# Mutating a nanobody against a SinR family protein

The target was a SinR family protein, or possibly one domain of it, from a termite gut metagenome. The site combined a helical face with neighbouring strands and loops, and the binder was a 122-residue nanobody.

Target sequence: MLYQIIYELKNSQKDYFAFFQALKTLGETNQFMNNAWFIFSSSSEKDIYDSLKKHLDDGDHIFVSLIEKRNNLQGWLASSSVEWLNKHR

Starting nanobody: QVQLQESGGGLVQAGGSLRLSCAASGTIGGIYQMGWYRQAPGKERELVASIILKYYINYADSVKGRFTISRDNAKNTVYLQMNSLKPEDTAVYYCAVRDGSSASPTDSKTYWGQGTQVTVSS

Numbering is sequential along each chain, not an antibody scheme. The target's helical face ran from Phe17 to Thr25, with Gln31 and Trp37 on the strands and Ser12 to Tyr16 in a loop.

All structures and outcomes here were computed, and none was confirmed by experiment. Each variant was compared with the baseline, the best design up to that point. Mutations always refer to the nanobody.

1. I31L and Q33F in CDR1, with S102L in CDR3, were predicted to strengthen binding and became the baseline. Phe33 kept glutamine's contact with target Phe17 and also reached Asp15. Leu102 traded serine's backbone hydrogen bond to target Gln21 for packing against Phe20, Gln21 and Lys24, while Leu31 lost isoleucine's contacts. Framework Leu47 also engaged target Gln13 and Asp15. Better coverage of the exposed phenylalanines may have helped, but no single mutation could be credited.

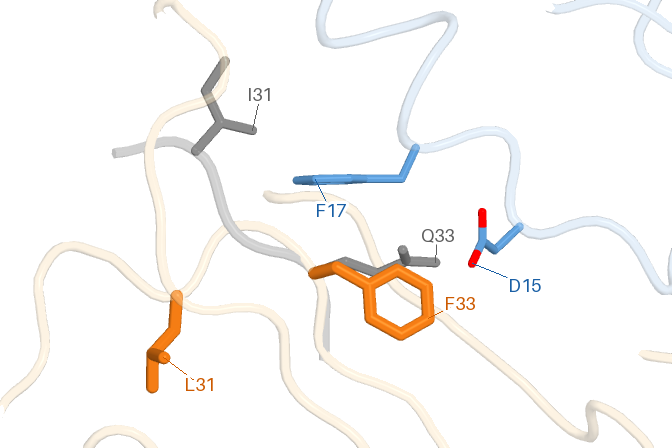
I31L and Q33F near target Asp15 and Phe17, with the old binder laid onto the new pose, old side chains gray, new ones orange and target residues blue. Here and below, any dashes link polar atoms that lie close in one sampled model; the discussion ignores those that don't recur across predictions.

2. With K54F in CDR2, computed binding went down, and the baseline stood. Lysine and phenylalanine both only grazed target Gln31, so the contacts did not explain the loss.

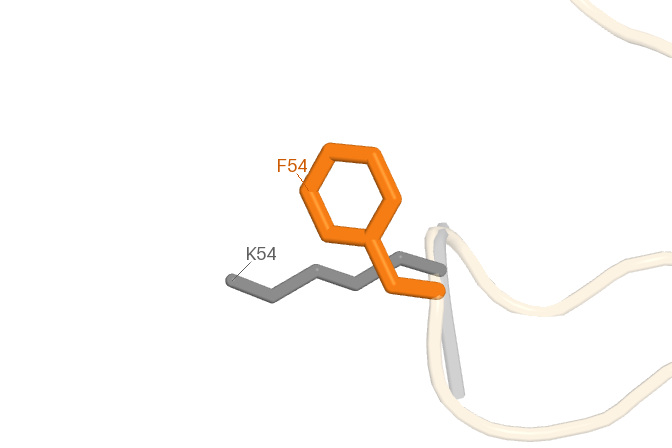
K54F, with no target residue close enough to be drawn.

3. The reversion F33Q, paired with S104G in CDR3, was predicted to weaken binding and was dropped. The variant could not be placed reliably on the target. Phe33 had rested against target Asp15 and Phe17, whereas Ser104 had only brushed Gln21. Losing the ring was a plausible cause, though glycine could also have loosened the loop.

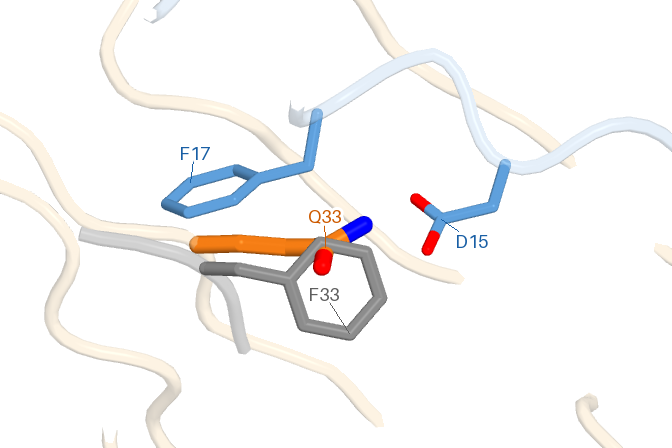
F33Q beside target Asp15 and Phe17.

4. I52M and Y55N, both in CDR2, sent computed binding sharply down and were discarded. The binding mode became uncertain. In the baseline, Ile52 lay against target Phe17 and Phe20, while Tyr55 spanned Phe20, Lys24, Gln31 and Trp37 and made a backbone hydrogen bond to Gln31. Asparagine was probably too small and polar for that surface, and methionine is more flexible than isoleucine.

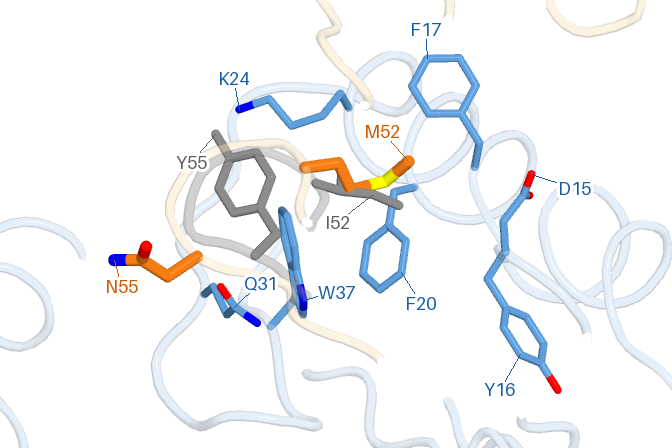
Y55N and I52M laid onto the earlier design's pose, with target Phe17, Phe20, Lys24, Gln31 and Trp37 among the residues drawn.

5. F33V, Y59R and L102I were predicted to weaken binding greatly and were not kept. No dependable arrangement emerged. Tyr59 had been marginal, near target Ser12, but Phe33 and Leu102 had both covered the helical face. Valine lacks the ring's reach, and isoleucine branches closer to the backbone than leucine, so either might have spoiled the fit.

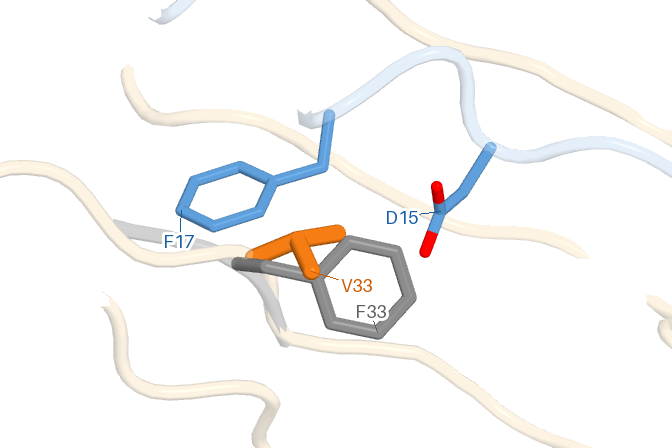
F33V beside target Asp15 and Phe17.

6. Computed binding fell steeply with I52L and N58L in CDR2, leaving the baseline unchanged. Again the pose was unresolved. Asn58 had hydrogen-bonded to the backbone of target Ser12, which a leucine side chain cannot do. Isoleucine's shape may also have mattered against target Phe17 and Phe20, though neither replacement at 52 was tested alone.

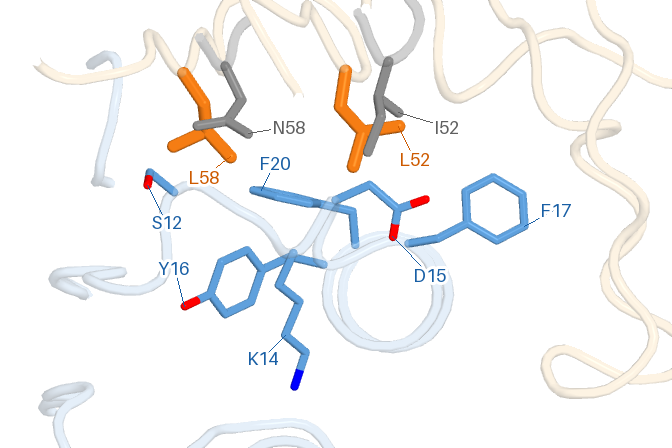
I52L and N58L near target Ser12, Phe17, Phe20 and neighbouring loop residues.

7. D99V in CDR3 was predicted to strengthen binding and was carried forward. Asp99 had no consistent partner, and valine made only glancing contact with target Phe17. However, the nanobody's Ser101 and Asp107 gained backbone hydrogen bonds to target Gln21. The benefit therefore looked indirect, perhaps because valine settled the loop into a better conformation.

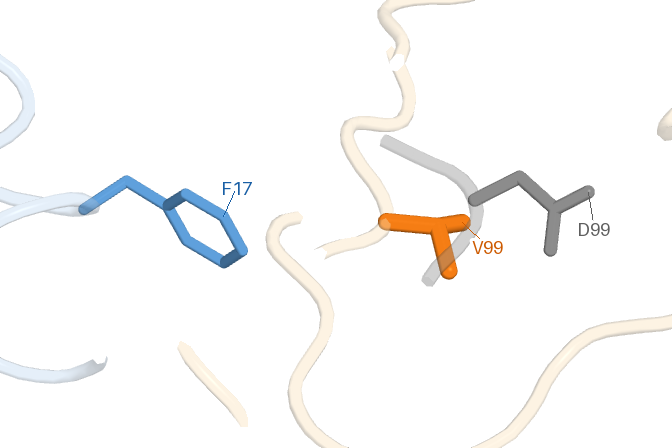
D99V beside target Phe17.

8. Y59L in CDR2 and P105A in CDR3 left computed binding essentially level and were not adopted. Leucine, like tyrosine, just skimmed target Ser12, and alanine preserved proline's contact with target Ala22. Neither ring seemed essential.

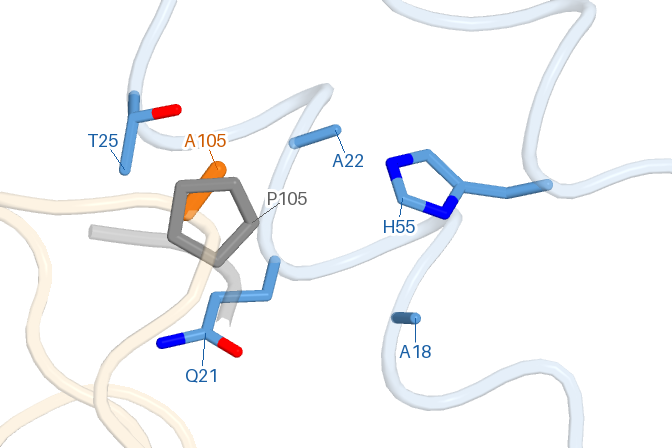
P105A near target Ala18, Gln21, Ala22, Thr25 and His55.

9. With L53D in CDR2 and P105A, computed binding went up markedly, and this variant became the baseline. Neither leucine nor aspartate at 53 held a lasting contact, while position 105 shifted from target Ala22 to Thr25. Because P105A had been part of a neutral pair in variant 8, the result suggested a role for Asp53, alone or together with Ala105. Aspartate may have suited an exposed loop position better, but the contacts did not account for so large a gain.

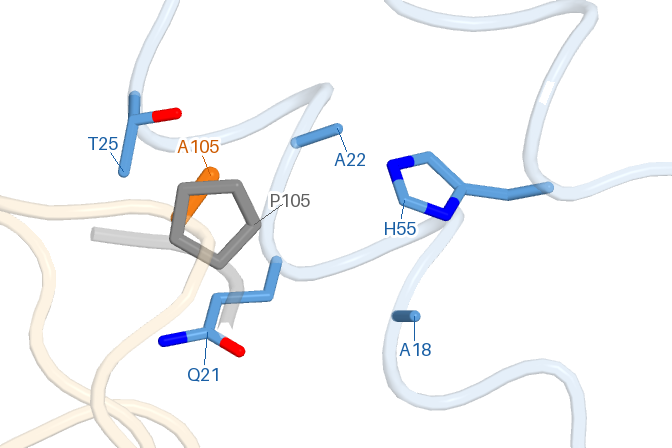
P105A with target Ala18, Gln21, Ala22, Thr25 and His55 around it.

10. Y32S, Y55F and Y56N were predicted to weaken binding substantially and were set aside. Position 32 stayed peripheral to target Phe17. Phe55 retained only Gln31 from tyrosine's broad footprint on the target. Asn56 kept Phe20 and hydrogen-bonded to Gln31, but gave up Leu9 and Tyr16. New polar contacts apparently could not make up for the lost aromatic packing.

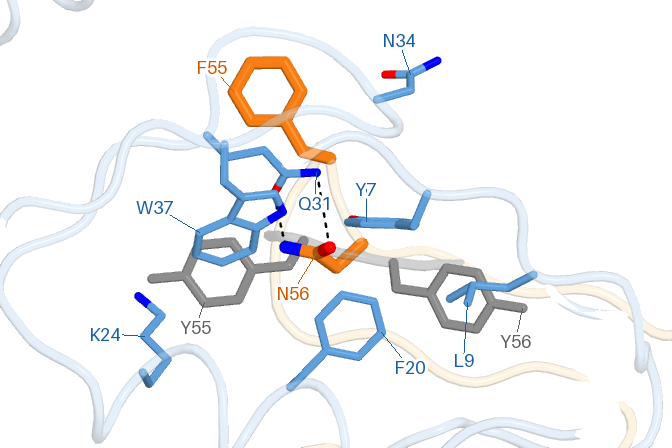
Y55F and Y56N among target residues including Leu9, Phe20, Lys24, Gln31 and Trp37.

11. Y55F with S104G lowered computed binding, so the baseline remained. This time Phe55 kept tyrosine's packing and its backbone hydrogen bond to target Gln31, but without the hydroxyl it lost the hydrogen bond to Lys24. Gly104 lost the backbone hydrogen bond that serine now made to target Gln21, and Ala105 left Thr25. Either the missing hydroxyl or a looser CDR3 could have been responsible.

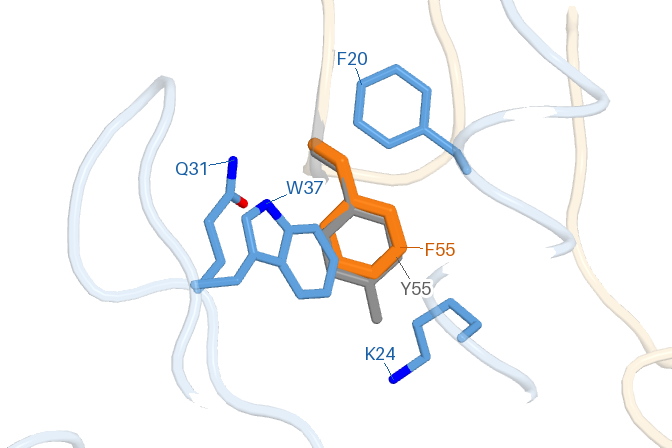
Y55F against target Phe20, Lys24, Gln31 and Trp37.

12. L31H alone was predicted to weaken binding severely and was rejected. Although it had made no stable contact in variant 1, Leu31 by now nestled against target Phe17, Phe20 and Gln21. Histidine only brushed Phe17 and Lys24, and Ala105 slipped from target Thr25 to Ala22. A flat, polar ring seemed a poor substitute for an aliphatic side chain in this hydrophobic patch.

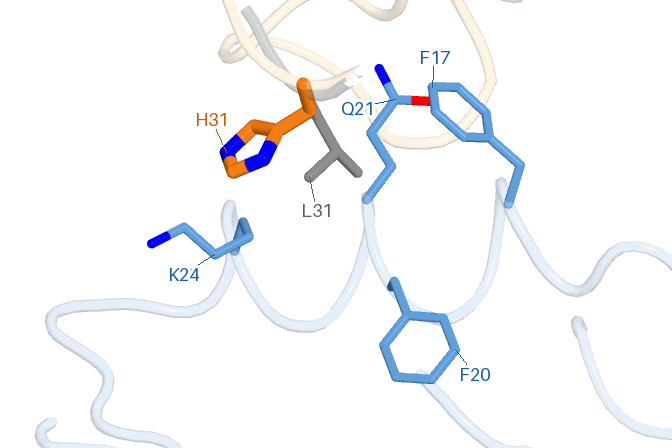
L31H beside target Phe17, Phe20, Gln21 and Lys24.

13. Y55G, L102S and A105G brought a large drop in computed binding and went no further. The complex could not be modelled with confidence. The mutations removed Tyr55's ring from the target's strands and helix, Leu102's bulk from Lys24, and Ala105's methyl from Thr25. Lost packing and added flexibility probably both contributed.

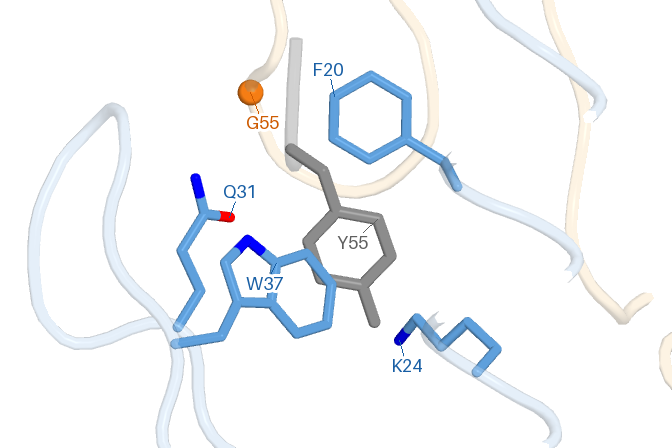
Y55G near target Phe20, Lys24, Gln31 and Trp37.

14. Y59L with T106S in CDR3 made no appreciable difference to computed binding, and the baseline held. Both positions stayed on the fringe, 59 by target Ser12 and 106 by Gln21. Framework Asp61 gained a backbone hydrogen bond to Ser12, without evident benefit.

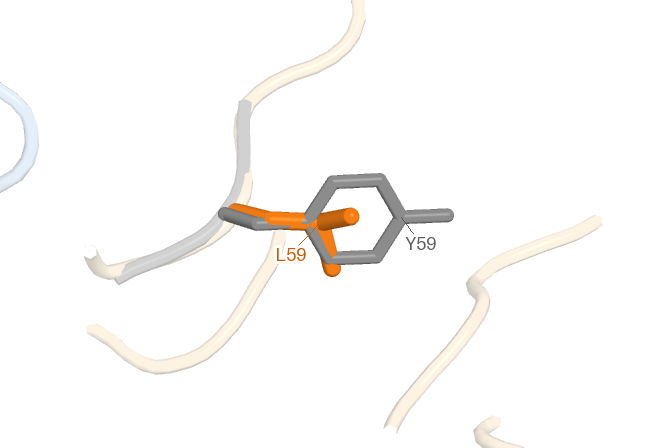
Y59L, with no target residue within drawing range.

15. T106S by itself was predicted to leave binding about the same and was not retained. Both residues made only faint contact with target Gln21, so threonine's methyl appeared dispensable.

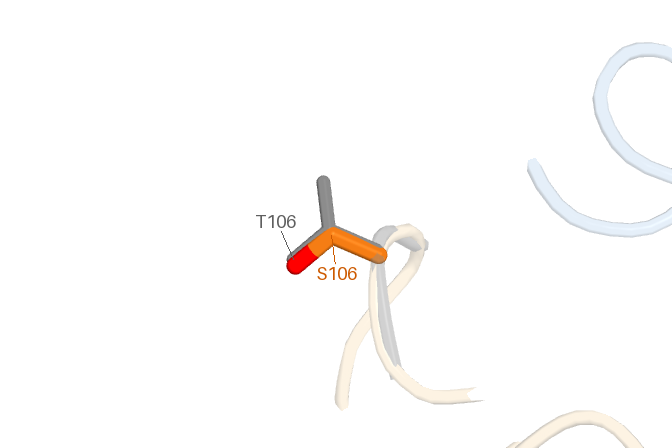
T106S, with no target residue near enough to show.

16. Computed binding went down heavily with Y32L, R98W and S101Y, and the baseline was kept. No trustworthy pose was found. Arg98 had formed a salt bridge with target Asp15 and lain against Phe17, and tryptophan could not supply that charge. Tyrosine at 101 might also have crowded the backbone hydrogen bond to target Gln21. Tyr32 had been peripheral, but the three effects could not be separated.

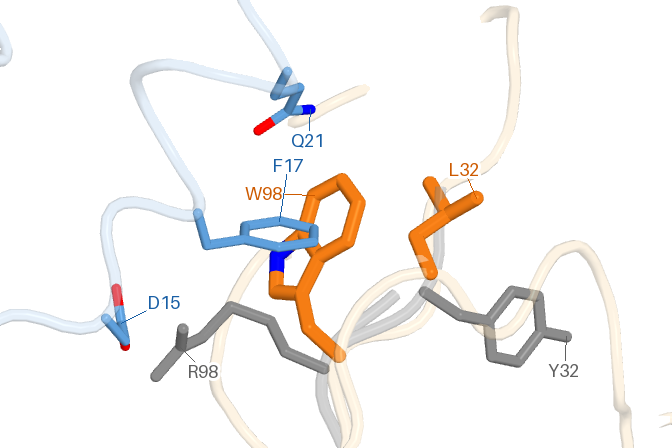
R98W and Y32L laid onto the earlier design's pose, near target Asp15, Phe17 and Gln21.

The best design was variant 9, carrying I31L, Q33F, L53D, D99V, S102L and P105A. Its interface was modelled with confidence, and it was predicted to bind much more strongly than the starting nanobody.

Final nanobody: QVQLQESGGGLVQAGGSLRLSCAASGTIGGLYFMGWYRQAPGKERELVASIIDKYYINYADSVKGRFTISRDNAKNTVYLQMNSLKPEDTAVYYCAVRVGSLASATDSKTYWGQGTQVTVSS

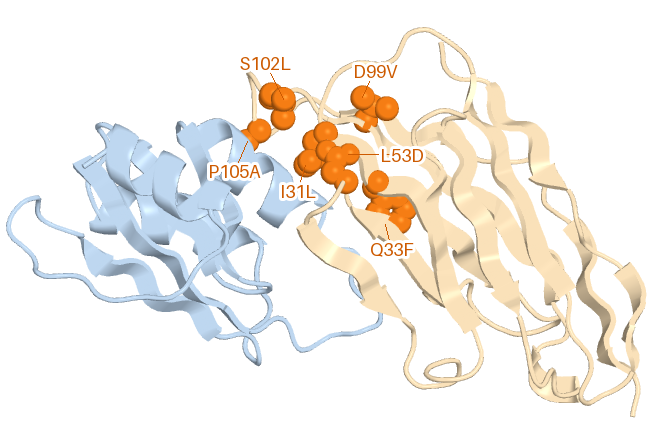
The final complex, with the target pale blue, the nanobody pale orange and the side chains that differ from the start as orange spheres.

The predictions favored hydrophobic cover for target Phe17 and Phe20, supplied by the nanobody's Leu31, Phe33 and Ile52, with Leu102 and Ala105 farther along the helix. They also favored two tyrosines: Tyr55 reaching target Lys24, Gln31 and Trp37, and Tyr56 lying against Leu9, Tyr16 and Phe20.

Around that core, the favored design matched the target's polar groups. Arg98 and framework Tyr37 met target Asp15, Asn58 and Leu47 held the loop at Ser12 and Gln13, and CDR3 residues 101, 104 and 107 made backbone hydrogen bonds to Gln21. Val99 and, less certainly, Asp53 seemed to help indirectly, while positions 59 and 106 tolerated leucine and serine, respectively.

The predictions argued against histidine at 31 and phenylalanine at 54. On the weaker evidence of combined mutations, they also disfavored replacing Ile52, shrinking the aromatics at 33, 55 or 56, removing the polar partners at 58 or 98, and adding glycines to CDR3.